A tyrosine sits on a loop between a helix and a strand of the target, an OmpA-like domain-containing protein from Candidatus Mesenet. The site runs from that loop along the strand and across a lysine-rich helical surface. The design facing it is a 63-residue minibinder with two helices. All structures and changes in binding here come from computation, not experiment.

Target: MKNMSPMPHNNQKLWKIYFSCDKSEITDENKSRLLDIVEFLQINPDRVIKIIGHTDQCCVSNGRNKKKYNFILGKRRADAIKEYIINCNQSLKYRIYTESKGESEPEIIGTGEKAWSKNRRVVVVVS

Starting design: MSSSSSSAELRRELRRLFDRLDELERAIVEYTIRGDIPEDIAERLFRALEAAAFLAVMLSARQ

At the start, the binder's first helix lays R15, F18 and D19 against the target's loop at Y94, and T32 and I33 against its helical surface. The second helix sets F46 on target F71, and E50 and F54 along the strand. Substitutions always refer to binder positions.

The first mutant, F to D at position 18, is predicted to weaken binding. The phenylalanine rests against target K93 and Y94, whereas the mutant cannot be placed reliably. A small, charged side chain probably cannot replace the ring's broad nonpolar surface.

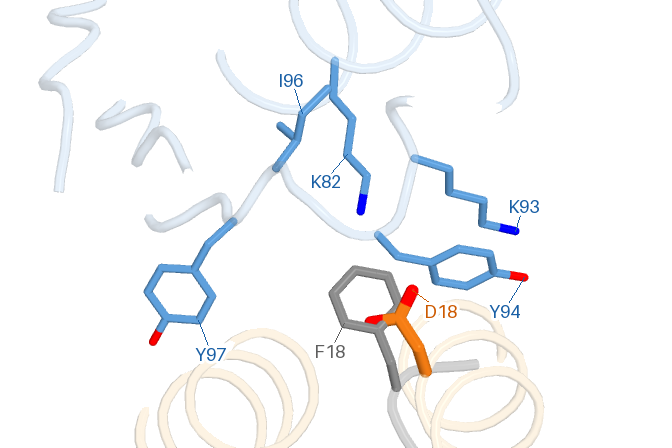
F to D at position 18 beside target K93 and Y94, with the old side chain gray, the new one orange and target residues blue. The close-ups each come from a single predicted structure, whose polar contacts are dashed; the text counts only contacts that most of the models share.

R to A at position 15 with D to A at position 19 is less likely to bind, by the model. Both original residues lie against target Y94, and D19 also hydrogen-bonds to it and forms a salt bridge with K93. Alanines can make neither polar bond, and the pose becomes uncertain. Either substitution could be responsible.

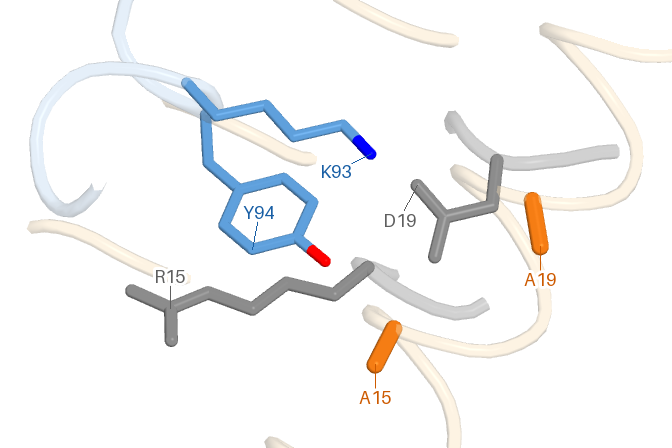
R to A at position 15 and D to A at position 19, with target K93 and Y94.

T to W at position 32 with E to M at position 43 is predicted to strengthen binding greatly. The tryptophan keeps the backbone hydrogen bond to target K68 and leans on F71 in place of I72, plausibly burying more nonpolar surface. E43 only grazes target K67, and M43 finds no lasting partner. Binder R26 and E39 gain salt bridges to target D79 and K67, while D19 loses its own. Credit cannot yet be divided, and both substitutions enter the running best.

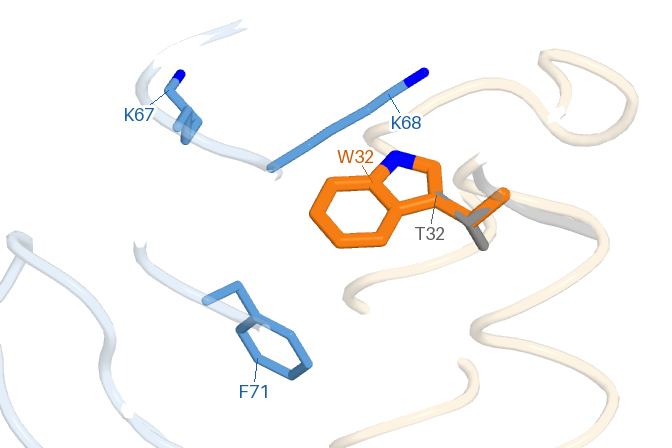
T to W at position 32 with target K67, K68 and F71, the old binder overlaid on the new pose.

R to H at position 26 with E to H at position 50 is predicted to be tolerated. H26 gives up the salt bridge to target D79. H50 removes a negative charge beside target E99 and adds a backbone hydrogen bond to Y97. Loss and gain may cancel, and the running best stands.

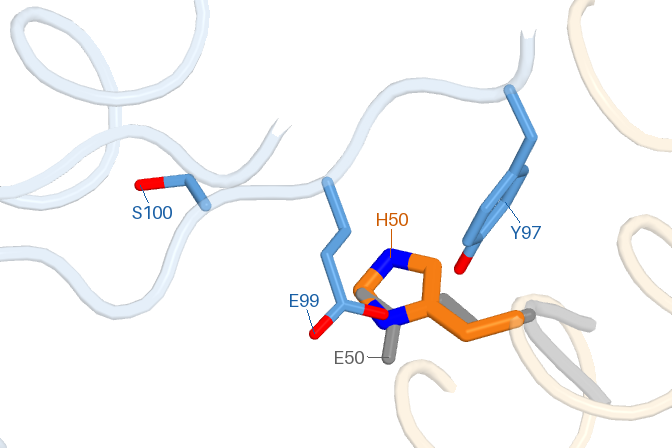
E to H at position 50, with target Y97, E99 and S100.

R to Y at position 15 with M to L at position 58 leaves predicted binding about the same. Tyrosine lies against target Y94 as arginine does. Leucine only brushes V48, where methionine sits snugly, while binder V57 gains contact with Y94. Neither is kept.

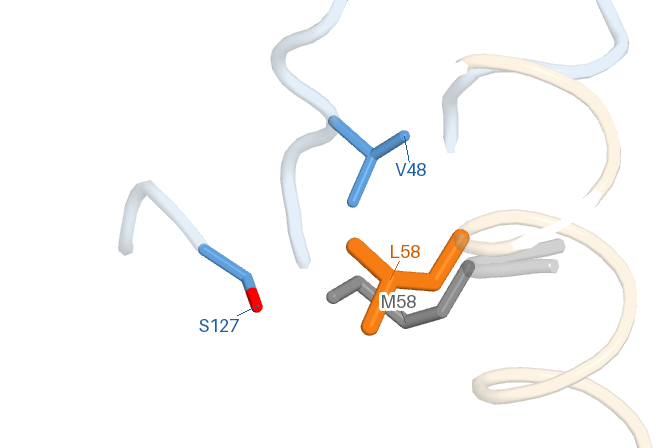
M to L at position 58, with target V48 and S127.

W to T at position 32 with L to A at position 49 is predicted to be severely damaging. Threonine falls back from target F71 to I72, and the salt bridges to D79 and K67 give way to others at K93 and K82. Position 49 has no persistent contact in either form, so suspicion falls on the missing ring, though alanine could also loosen the binder's own fold.

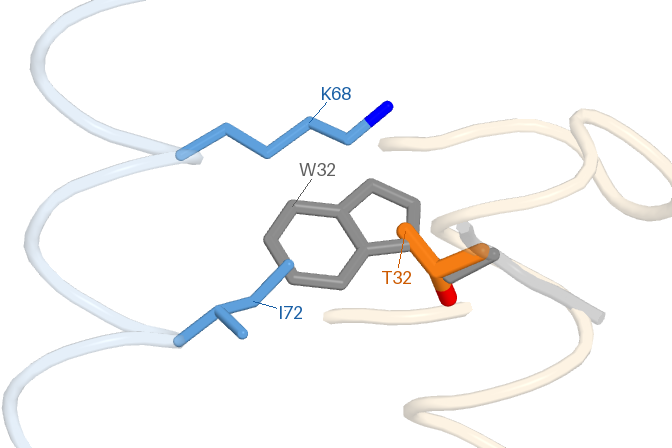
W to T at position 32 with target K68 and I72, the old binder overlaid on the new pose.

I to M at position 33 with G to Q at position 35 is about as likely to bind, by the model. Position 33 moves from target I72 to R76, and binder W32 takes over I72, perhaps compensating. Position 35, in the binder's loop, skims K68 either way. The pair is set aside.

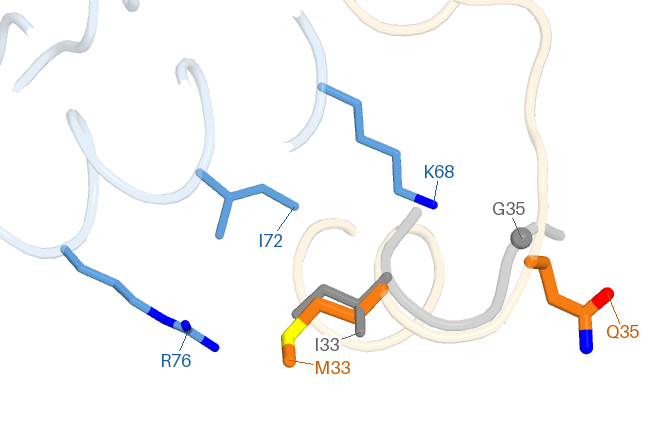
I to M at position 33 and G to Q at position 35 with target K68, I72 and R76, the old binder overlaid on the new pose.

E to D at position 23 with W to T at position 32 is predicted to weaken binding. Neither acid at 23 engages the target consistently. Threonine again loses target F71, and this time the hydrogen bond to K68 too. A repeated setback with a different companion substitution strengthens the case for tryptophan.

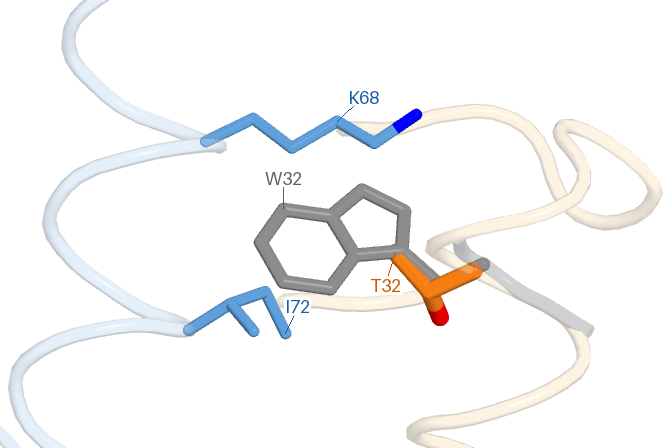
W to T at position 32 with target K68 and I72, the old binder overlaid on the new pose.

The model rates D to F at position 19 as less likely to bind. Aspartate both touches and hydrogen-bonds to target Y94, while phenylalanine settles on nothing. This position seems to need a polar partner for the tyrosine more than it needs bulk.

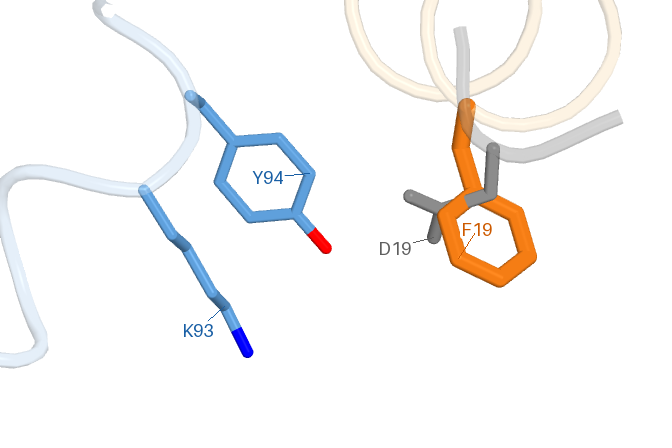
D to F at position 19, with target K93 and Y94.

E to K at position 39 with E to D at position 50 is predicted to be highly damaging, and no dependable pose emerges. E39 pairs with target K67, so lysine there may turn attraction into repulsion. Aspartate at 50 keeps the charge near E99 but has less reach toward the strand. The two effects cannot be separated.

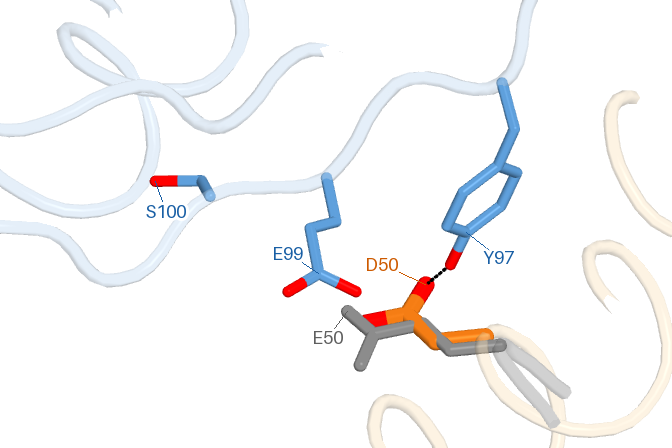
E to D at position 50, with target Y97, E99 and S100.

W to T at position 32 with F to R at position 54 is far less likely to bind, by the model. The mutant removes the ring on target F71 and the ring against target K50, Y97 and S127, and its placement is uncertain. This mutant alone cannot say which removal matters.

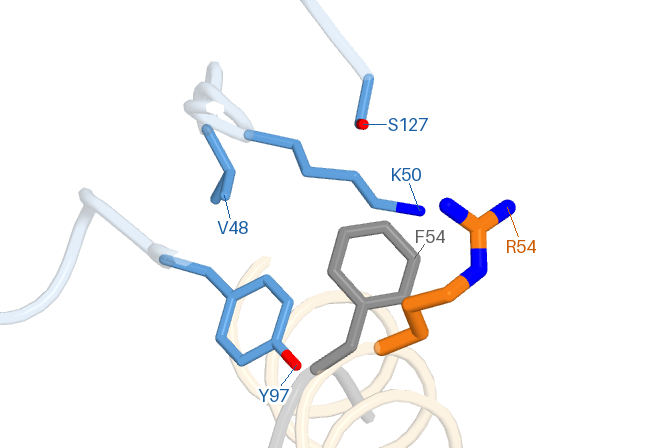
F to R at position 54 with target K50, Y97 and S127, the mutant overlaid on the earlier design's pose.

F to R at position 54 by itself is predicted to be advantageous, which pins the previous loss on removing W32. Arginine leaves target K50 and S127 but stays on Y97, where its long chain and flat, charged tip suit an aromatic ring. Binder D19 and D22 form salt bridges to target K93 and K82, while R26 loses D79. R54 joins the running best.

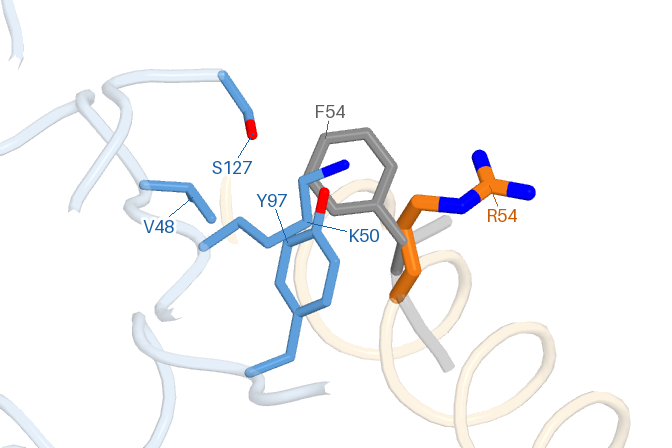
F to R at position 54, with target K50, Y97 and S127.

R to D at position 54 is predicted to weaken binding sharply. Aspartate still touches target Y97, but the salt bridges to K82 and K67 disappear. Being short and negative, it may cover the ring less well than arginine or phenylalanine, though the local contacts hardly explain so large a drop.

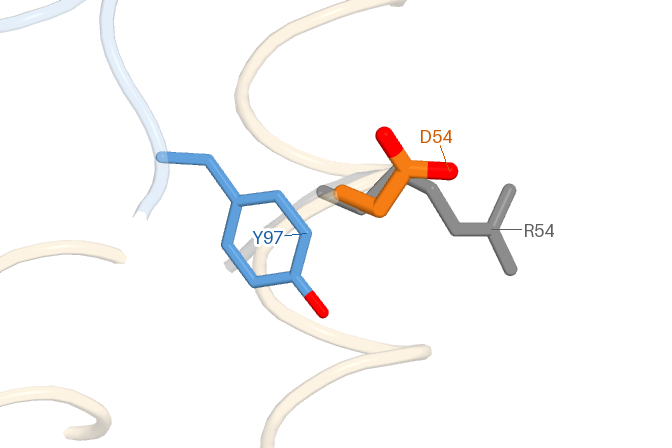
R to D at position 54, with target Y97.

For A to E at position 53 with R to L at position 62, the prediction is heavy damage. Neither original residue has a regular target contact. E53 just reaches target Y97, L62 stays clear, and the same salt bridges vanish. An acid beside this strand may be unwelcome, but the cause is not isolated.

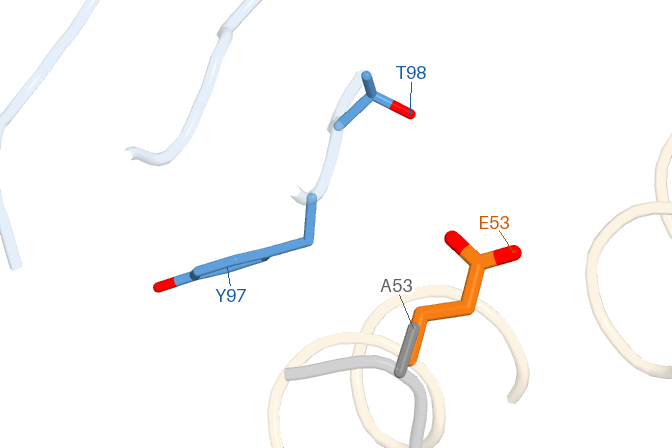
A to E at position 53, with target Y97 and T98.

F to Y at position 18 is more likely to bind, by the model. The ring keeps target Y94 and also meets K93, and the added hydroxyl allows hydrogen bonds to K82 and the backbone of K93 and I96. Unlike aspartate, tyrosine offers polar bonding without giving up the ring, which probably explains the gain. Y18 is carried forward, although binder E39 loses its bridge to K67.

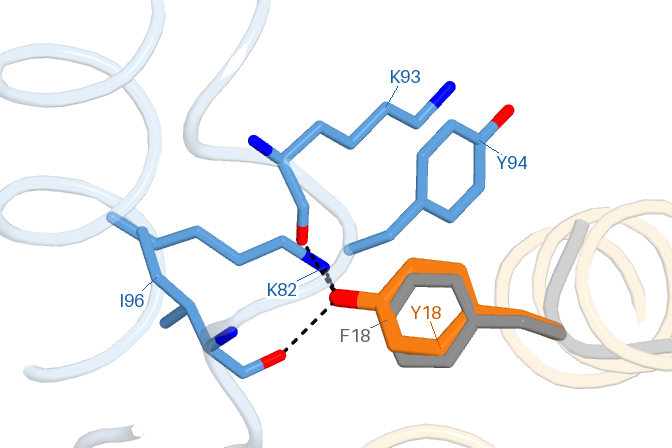
F to Y at position 18, with target K82, K93, Y94 and I96.

E to Y at position 39 is predicted to be tolerated. The glutamate by now only skirts target N65, K67 and K68. Tyrosine settles against the lysines, but the closer contact brings no clear benefit, and it is not adopted.

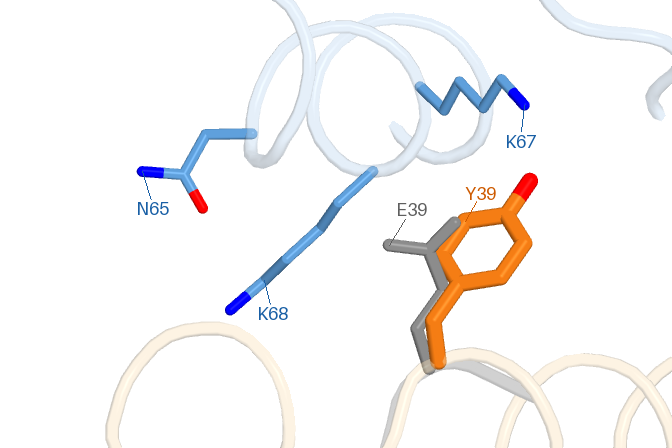
E to Y at position 39, with target N65, K67 and K68.

R to E at position 15 with E to D at position 39 is predicted to strengthen binding. E15 lies on target Y94 as before, and D39 remains at the fringe of N65 and K68, so the contacts do not explain the gain. Less positive charge may suit this basic site. Both substitutions enter the running best.

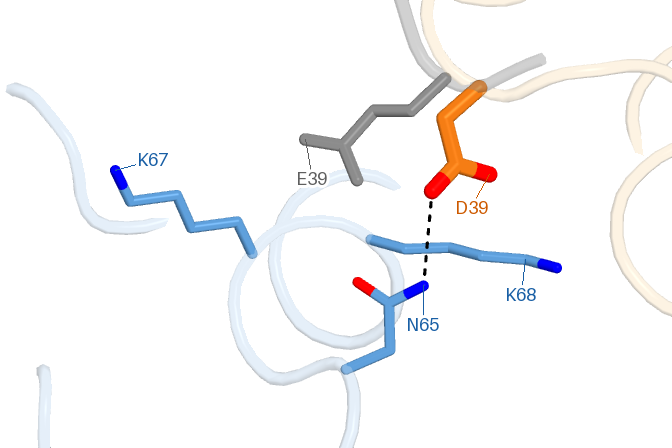
E to D at position 39, with target N65, K67 and K68.

R to Q at position 47 makes no appreciable predicted difference. Neither residue holds a target contact, although binder V29 and F46 now meet target K75. Removing a positive charge evidently does not help everywhere, and R47 stays.

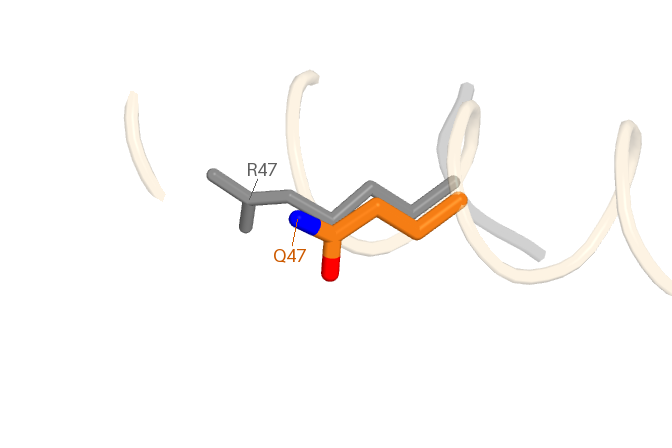
R to Q at position 47, with no target residue close enough to draw.

E to T at position 25 is predicted to be neutral. Threonine still touches target K75, but loses both the salt bridge to it and the likely repulsion from D79, which may balance. Binder E50 also loses its bridge to K75. The running best is unchanged.

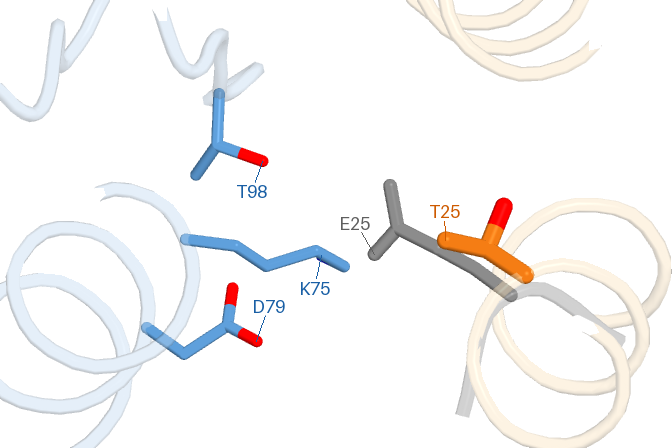
E to T at position 25, with target K75, D79 and T98.

The best design overall carries E15, Y18, W32, D39, M43 and R54. By the model it is far more likely to bind than the start, and its interface is predicted with confidence.

Final design: MSSSSSSAELRRELERLYDRLDELERAIVEYWIRGDIPDDIAMRLFRALEAAARLAVMLSARQ

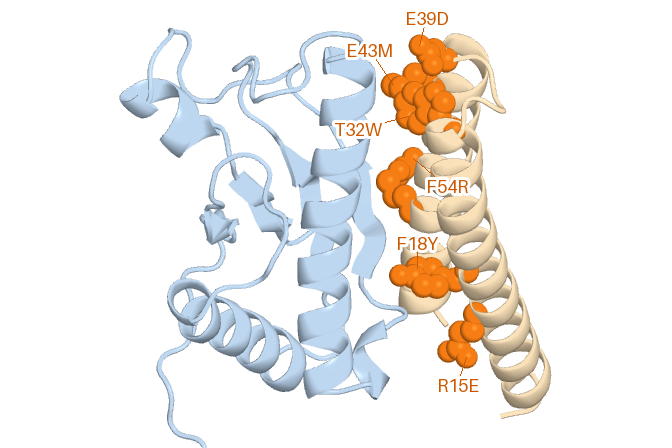
The final complex, with the target pale blue, the binder pale orange and side chains that differ from the start as orange spheres.

The predictions favor aromatic residues at both ends of the site. Tryptophan at binder position 32 covers target K68, F71 and I72, with M43 and F46 also on F71 in the final design. Tyrosine at 18 lies against the target's K93 and Y94 and hydrogen-bonds to nearby backbone. Beside it, position 19 favors aspartate for those same residues, while binder D22, E25 and E50 pair with target K82 and K75. On the strand, target Y97 prefers arginine at 54, with V57 alongside. Positions 15, 25 and 47 appear more forgiving.

The predictions argue against shrinking the ring at 18 or 32, a hydrophobic ring at 19, and aspartate at 54. Glutamate at 53 and lysine at 39 are also suspect, though each is seen only alongside another substitution.